# Side-chain swaps in a minibinder against a Bacillaceae thioredoxin

The starting design is a 76-residue minibinder that lays its second strand alongside a strand of its target, a thiol-disulfide isomerase/thioredoxin from Bacillaceae.

Target sequence: MRLREGLPEFSPNLQWLNERVTREQLVGELPILVHFWSVSCHSCKGAMPIMNYWNEKYNGKLNIVSVHMPRTIQDVDVQMIQTISRQLNIQHPICLDHHLEVTKTYQNRFVPSYFLFDKKGLLRHYQSGENGMRMLENKLIRMMDE

Starting design: MIIRKLDREEAEEIMEEIFEEFEEREDDGDFSNGSFIFTEDDDDDDTFILVLDGGDEGYRSLYQIIERIMRRRRRA

A model of the two together, with the target as the first chain:
């Protein structure tokens, strides 16, 4: 996915935890952070408290959507994903990308990864890896003030 | 750590080669002990910033890809 590309639609057939969201609901007023993770990814789970913190801290100023990206067949176990999501106290929407449709549309290769869209739904920042969360937050804050 | 300021053509070329390298990797897609960042320059809408920091030895090829492309384009 290239910078300045638009936020893709979510297929209506996708399964969700916590809340289902659409592109129309996300684009217009707030920046959108689309976050890729997997239950089998240790560093992803270690970073989830930061996502939870931003979801609370920036409530009403930022939309966070997590995409669960399976890396093995064992990762498509909905009950395991639900159990781990509850253990991690995730309150924001989670898309279950069992067939890697969202992953393919984003051309995402790694977890954790972060796609930050402005309120017009245009991609402004891509980041993957365990480090760099300070730079990501600084970008979020700048975009919330646009 | 690599930090590069890129025009749009440079950014597109580097990203294409990096994603090709990612397809060839045997790892599980967990980017440990490092980060890869691709973002717009805050001061100029037509420029881009690429940061590649840390990572295990297995990510050395990404550093090499970036340096190779930047060297070629400086001499073009």
């Amino acid at each position: 996915m290239r910078l300045r590309e638009g936020l893709p639609e979510f297929s209506p057939n996708l399964q969700w935890l916590n809340e289902r969201v659409t592109r129309e609901q996300l684009v217009g007023e707030l920046p959108i952070l689309v976050h890729f993770w997997s239950v089998s990814c240790h560093s992803c789970k270690g970073a989830m408290p930061i996502m939870n913190y931003w979801n609370e801290k920036y409530n009403g100023k930022l939309n966070i959507v997590s995409v669960h990206m399976p890396r093995t067949i064992q990762d498509v176990d909905v009950q395991m994903i639900q159990t781990i999501s509850r253990q991690l106290n995730i309150q924001h929407p989670i898309c279950l990308d069992h067939h890697l449709e969202v992953t393919k549309t984003y051309q995402n290769r790694f977890v954790p990864s972060y796609f930050l869209f402005d309120k017009k739904g245009l991609l402004r920042h891509y980041q993957s890896g365990e480090n760099g969360m300070r730079m990501l937050e600084n970008k979020l804050i700048r975009m919330m003030d646009e | 750590m690599i930090i590069r300021k890129l025009d749009r053509e440079e950014a597109e070329e580097i990203m294409e080669e990096i994603f090709e390298e990612f397809e060839e990797r045997e790892d599980d897609g967990d980017f440990s002990n490092g980060s890869f960042i691709f973002t717009e320059d805050d001061d100029d809408d037509d420029t881009f910033i690429l940061v590649l920091d840390g990572g295990d030895e297995g990510y050395r090829s990404l550093y090499q890809i970036i340096e190779r492309i930047m060297r070629r384009r400086r001499r073009a």

Binder residues F36, F38 and E40 form backbone hydrogen bonds with target S128, Y126 and R124. Ahead of this strand, the binder loop from D28 to G34 reaches target residues including R71, F110, V111 and E130. Beyond it, binder D42 meets the target's positively charged K139 and R142.

All structures and outcomes here are computed predictions, and none comes from a laboratory measurement. Each mutant swaps binder residues in the parent sequence, meaning the best design so far.

## F38L

F38, in the pairing strand, bonds to the backbone of target Y126 and rests against target L3. With leucine, computed binding is essentially unchanged, and the parent sequence stays. L38 keeps both contacts, suggesting that they do not require an aromatic ring.

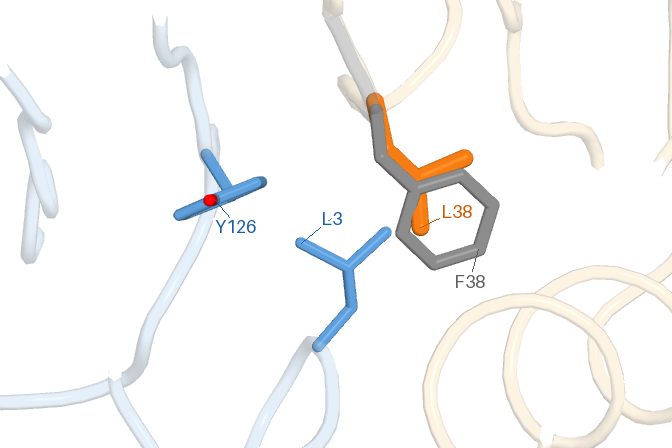
F38L, with the old side chain in gray, the new one in orange and target L3 and Y126 in blue. In every panel, a dashed line is a polar contact in that particular model; a bond that most other predictions lack is treated as absent in the text.

## I3V and F31A

I3, in the first strand, has no stable target contact. The loop residue F31 lies against target F110 and G129 and bonds to the backbones of V111 and E130. This mutant is predicted to bind far more weakly and is discarded. It cannot be placed reliably on the target. Losing a large hydrophobic anchor at position 31 is the likelier cause, although neither swap is tested alone.

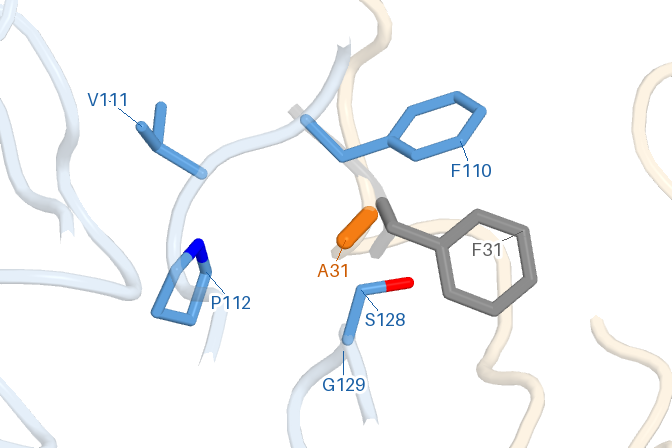
F31A beside target F110, V111 and G129.

## T39F

T39, in the pairing strand, hydrogen-bonds to target H125, K139 and the backbone of R124. Computed binding goes down sharply with phenylalanine, so threonine stays. No dependable bound arrangement emerges. The bulky ring has no hydroxyl and probably suits this polar site poorly.

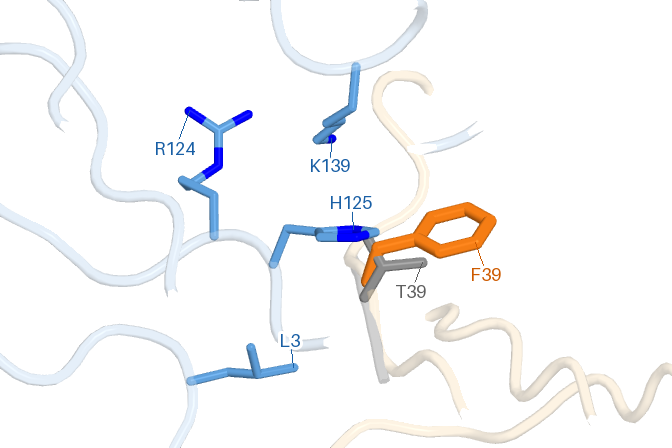
T39F among target R124, H125 and K139.

## F36A

F36 pairs with the backbone of target S128 while its side chain leans on target Y126. The mutant is predicted to bind more tightly and becomes the parent sequence.

Alanine keeps the backbone pairing but gives up the Y126 contact. The binder's first helix gains interactions: R8 bonds to the backbone of target L3, E16 forms a salt bridge with target R109, and F19 meets target F110. Removing the ring may let the helix settle better against the target, outweighing the contacts lost.

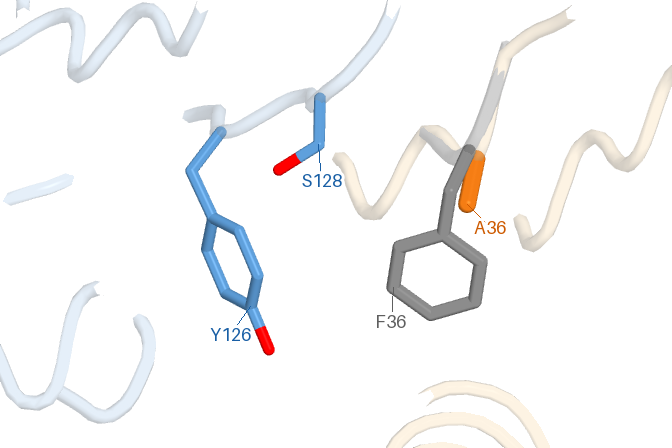
F36A beside target Y126 and S128.

## F38V

In the new parent sequence, F38 touches both L3 and Y126 of the target. Valine leaves predicted binding about level and is not adopted. It preserves both contacts and the backbone pairing, so a smaller hydrophobic residue seems adequate here.

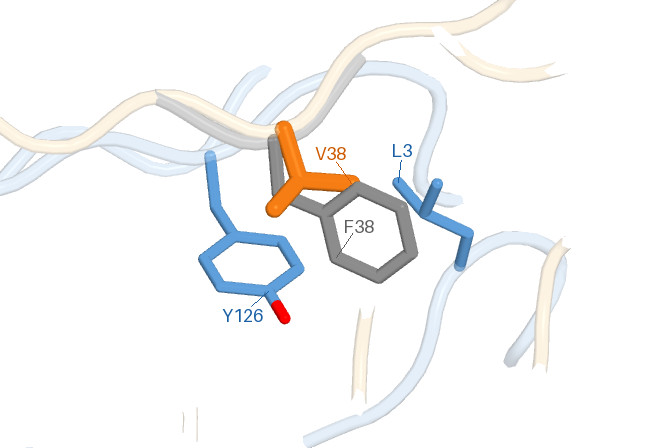
F38V with target L3 and Y126.

## G34V

G34, just before the pairing strand, bonds to the backbones of target E130 and N131. Computed binding goes down steeply, and the swap is dropped. V34 only grazes the target, and binder F31 also loses its backbone bonds to target V111 and E130. Glycine fits tight spaces and allows unusual backbone angles, either of which this loop may need.

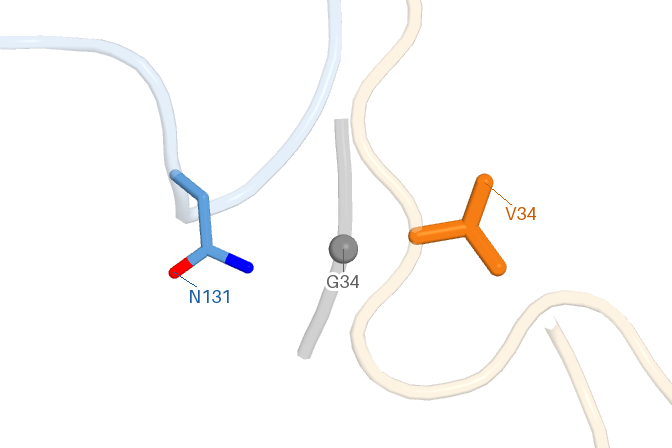
G34V near target N131.

## G34S and D42Y

These swaps flank the pairing strand. G34 bonds to target E130 and N131, while D42 forms salt bridges with target K139 and R142. The mutant is predicted to bind much more weakly and is set aside. Its position on the target is uncertain. Serine may disturb the loop, and tyrosine removes a complementary charge, but their effects cannot be separated.

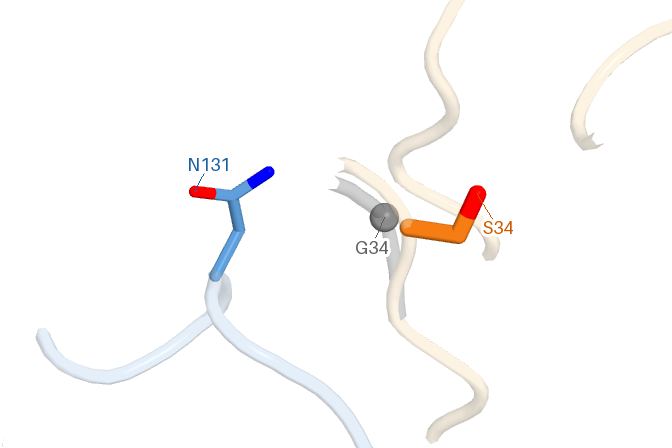
G34S near target N131.

## F38L in the presence of A36

F38 still contacts target L3 and Y126, but this time its strand neighbor at position 36 is alanine. Computed binding goes up, and F38L joins the parent sequence.

Leucine retains the old contacts, while binder E12 trades a salt bridge with target R2 for hydrogen bonds to target Y126 and the L3 backbone. The same swap was neutral beside F36, so its value depends on context. Perhaps the helix fits best once both rings are gone, with leucine filling the remaining space better than valine.

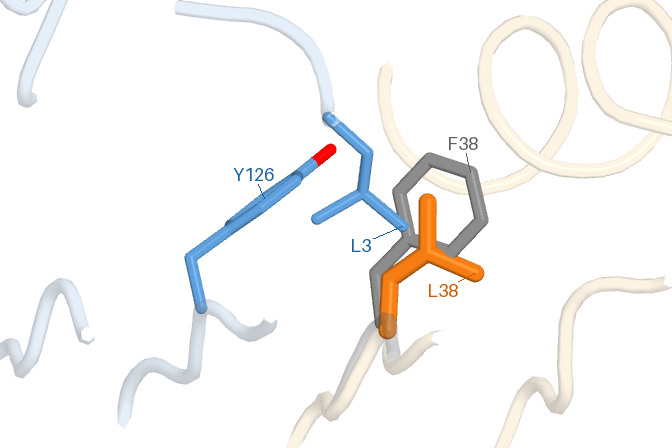
F38L beside target L3 and Y126.

## I37F and D42E

I37, in the pairing strand, sits against target Q127 and M135, and D42 pairs with target K139 and R142. Predicted binding is much weaker, so neither swap is kept. F37 also reaches target H125 and G132, but E42 loses the salt bridges, and backbone hydrogen bonds disappear near both ends of the strand. The ring may displace the strand, the longer acid may misplace its charge, or both.

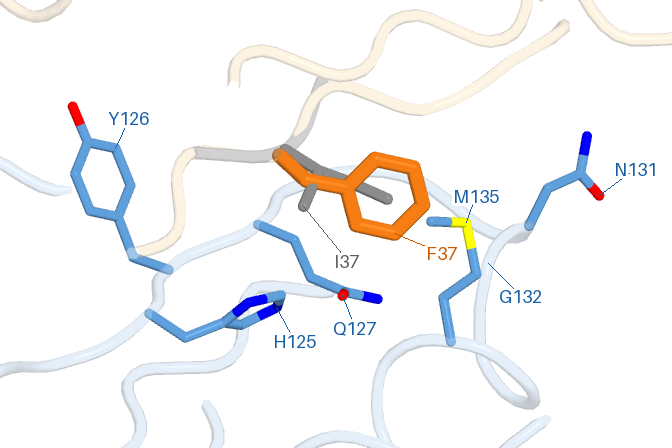
I37F among target H125, Q127, G132 and M135.

## F31L and F48K

F31 contacts target F110, S128 and G129, while F48, in the third strand, lies against target L3 and R4. Computed binding goes down, and the parent sequence stands. L31 keeps the same partners, whereas K48 retains only L3. Leucine may fill the loop's site less fully, or lysine may be unfavorable near the positive target R4.

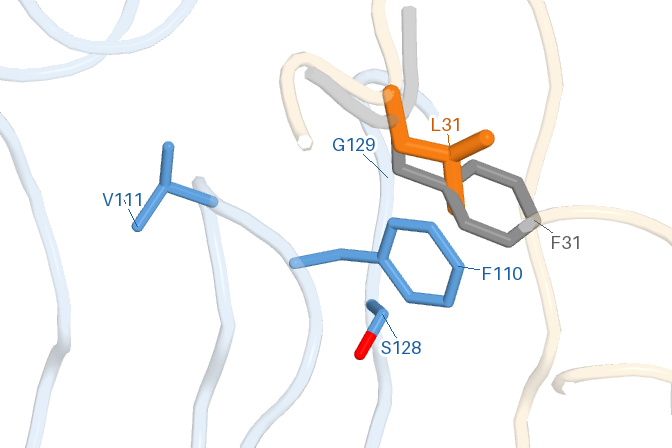
F31L with target F110, V111, S128 and G129.

## S35T and F48V

S35 begins the pairing strand against target N131, and F48 touches target L3 and R4. This mutant is predicted to bind more tightly, and both swaps enter the parent sequence.

T35 hydrogen-bonds to the backbone of target N131, and V48 keeps the L3 contact. Both new residues are β-branched, a shape that favors strands and may steady the binder's sheet. Neither can be credited alone.

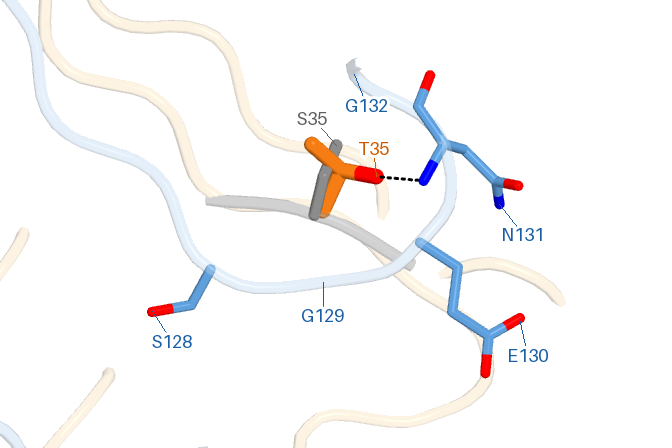
S35T beside target residues S128 to G132.

## D30L

The loop residue D30 hydrogen-bonds to target S43 and forms a salt bridge with target R71, though it also lies near the negative target E130. With leucine, computed binding goes down, so aspartate remains. L30 finds no lasting partner, and binder G29 and F31 lose their backbone bonds to target V111. The aspartate appears to hold the surrounding loop in place.

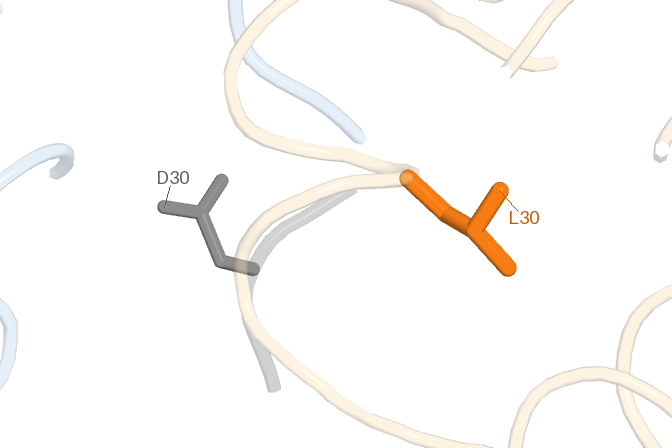
D30L with the old binder laid onto the new pose and no target residue close enough to draw.

## F19A and D45E

F19 extends from the first helix to target F110 and S128, while the loop residue D45 only brushes target R4. The mutant is expected to bind far more weakly and is not retained. A19 touches target R109 and F110 but not S128, and E45 makes no consistent contact. Lost hydrophobic bulk at position 19 is a plausible cause, though D45E may contribute.

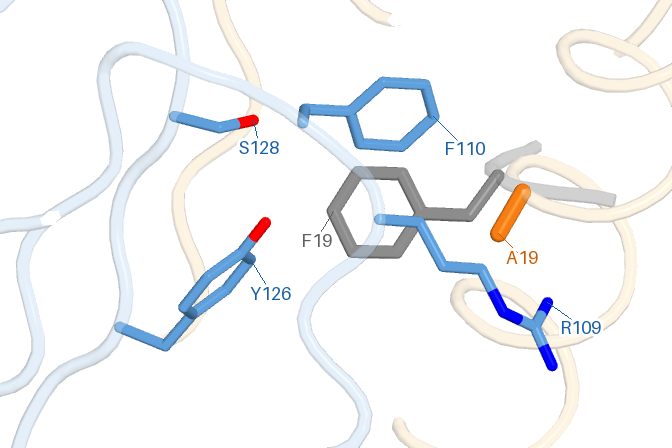
F19A among target R109, F110, Y126 and S128.

## G34V in the presence of T35, L38 and V48

G34 now bonds only to the backbone of target E130. Valine is predicted to weaken binding, and glycine stays. V34 makes only glancing contact, while binder G29 loses its bond to target V111 and binder D30 its salt bridge with target R71. As before, a side chain here seems to disturb the wider loop.

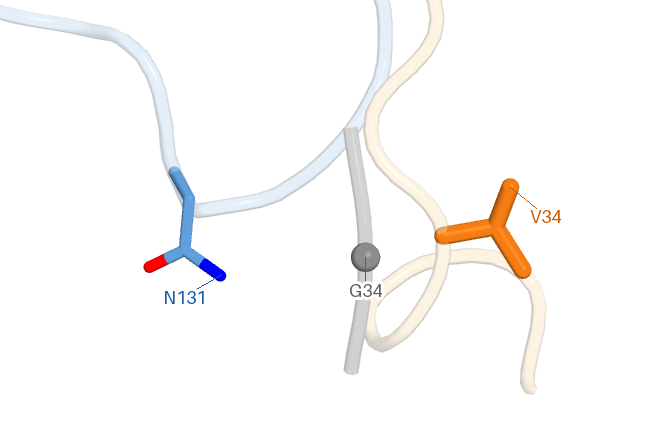
G34V next to target N131.

## I37V

I37 rests against target Q127 and M135, and valine shortens it by one carbon. Computed binding goes down, leaving the parent sequence unchanged. V37 has the same partners, so the contacts offer no clear explanation. Isoleucine may simply fill the space better.

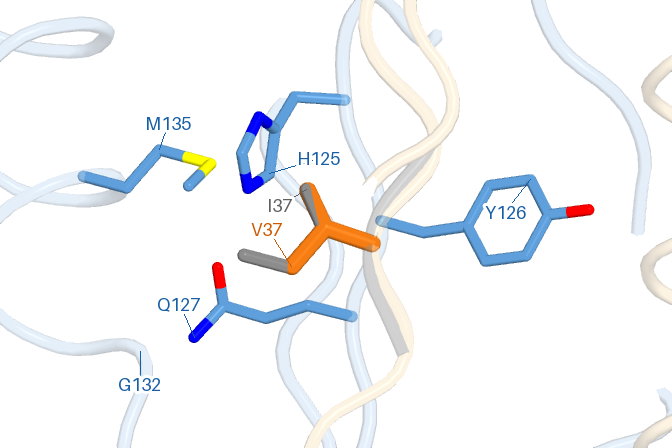
I37V beside target Q127 and M135.

## M15L and T39N

M15, in the first helix, touches target Y126, and T39 hydrogen-bonds to target H125 and K139. Predicted binding falls a long way, and both swaps are dropped. The new residues keep those interactions, which leaves the size of the fall unexplained. Binder E12 does lose hold of target Y126, possibly reflecting a shifted helix.

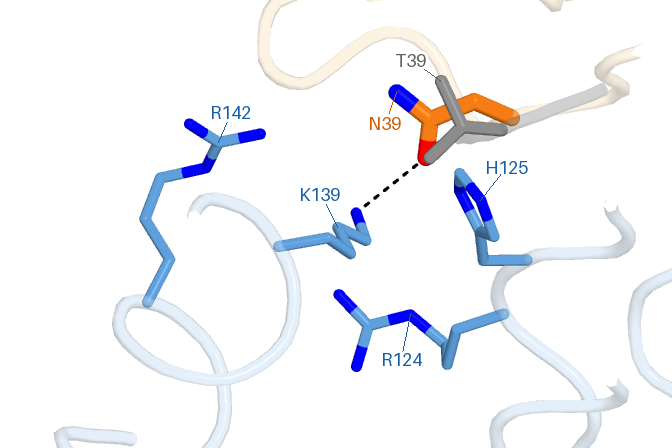
T39N among target R124, H125, K139 and R142.

## E12L

From the first helix, E12 contacts target R2 and hydrogen-bonds to target Y126 and the L3 backbone. The mutant is predicted to bind more weakly and is not carried forward. L12 keeps only the R2 contact. Its nonpolar side chain cannot accept hydrogen bonds, which probably accounts for the decline.

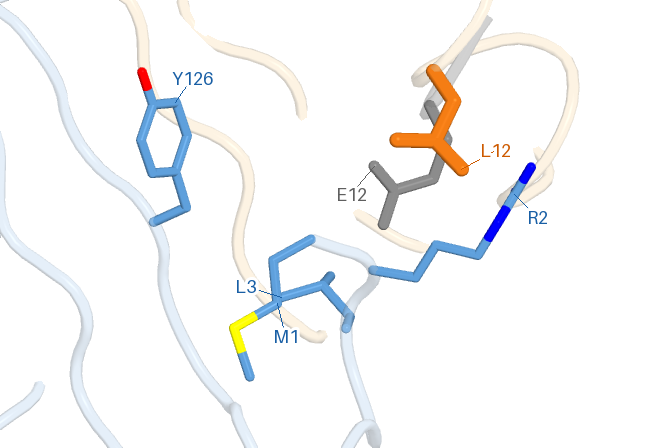
E12L with target R2, L3 and Y126.

## E40M

E40, at the end of the pairing strand, forms salt bridges with target R4 and R124. Computed binding goes down markedly with methionine, so glutamate is retained. M40 preserves the backbone hydrogen bonds but loses both salt bridges. Negative charge between these arginines appears to matter even when the strand remains paired.

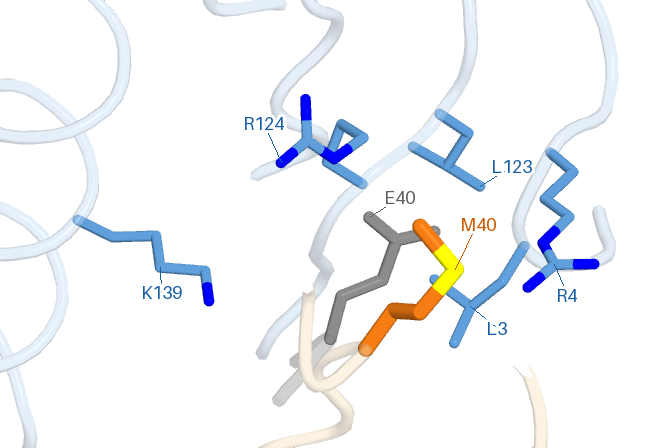
E40M among target R4, R124 and K139.

## E12A and G29E

E12 hydrogen-bonds to target L3 and Y126, and the loop residue G29 bonds to the backbone of target V111. The mutant is predicted to bind far more weakly and is discarded. A12 touches only target R2, E29 has no stable partner, and binder D28 and D30 lose their bonds to target R71. Both helix and loop seem affected, in unknown proportions.

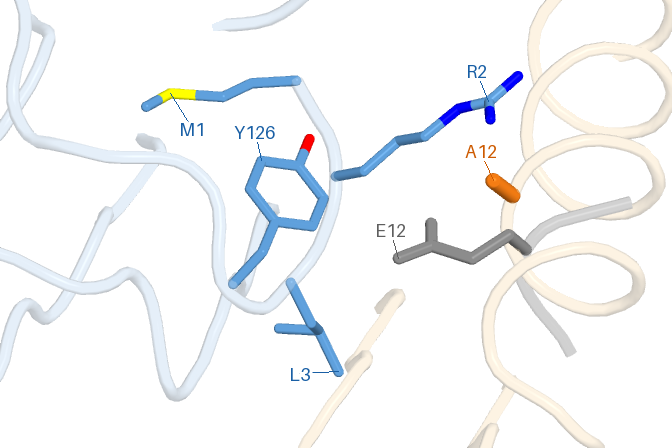
E12A with target R2, L3 and Y126.

## The design with S35T, F36A, L38 and V48

The best design overall carries S35T, F36A, F38L and F48V. It is predicted to bind far more tightly than the starting design, and its interface is modelled with confidence.

Final design: MIIRKLDREEAEEIMEEIFEEFEEREDDGDFSNGTAILTEDDDDDDTVILVLDGGDEGYRSLYQIIERIMRRRRRA

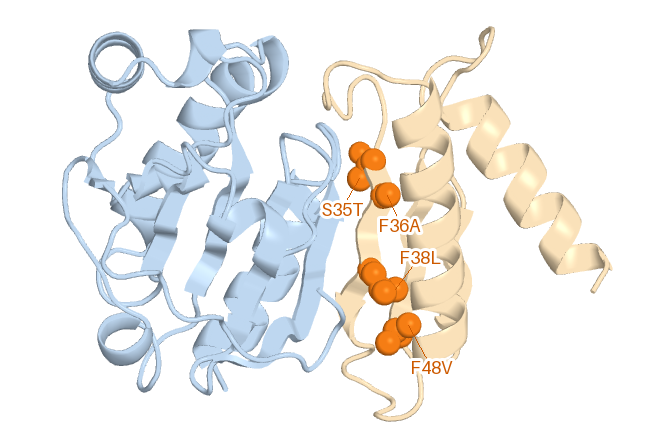
The final complex, with the target in pale blue, the binder in pale orange and side chains that differ from the start as orange spheres.

## What this target wants from a binder

The predictions favor a binder strand paired with target R124 to S128, carrying side chains of modest size. Alanine at 36 and leucine at 38 suit the region around target Y126 and L3, and isoleucine at 37 suits target Q127 and M135. Threonine at 35 and valine at 48 are favored as a pair. Near target F110, the binder's aromatic F19 and F31 appear worth keeping, although that evidence comes from double swaps.

The favored polar residues each have specific partners: binder E12 for target Y126 and the L3 backbone, D30 for target S43 and R71, T39 for target H125 and K139, and E40 for target R4 and R124. Binder D42 probably serves target K139 and R142 in the same way.

The predictions argue against replacing these acids with nonpolar residues, placing a bulky ring at 36 or 39, or adding a side chain at G34 and possibly G29.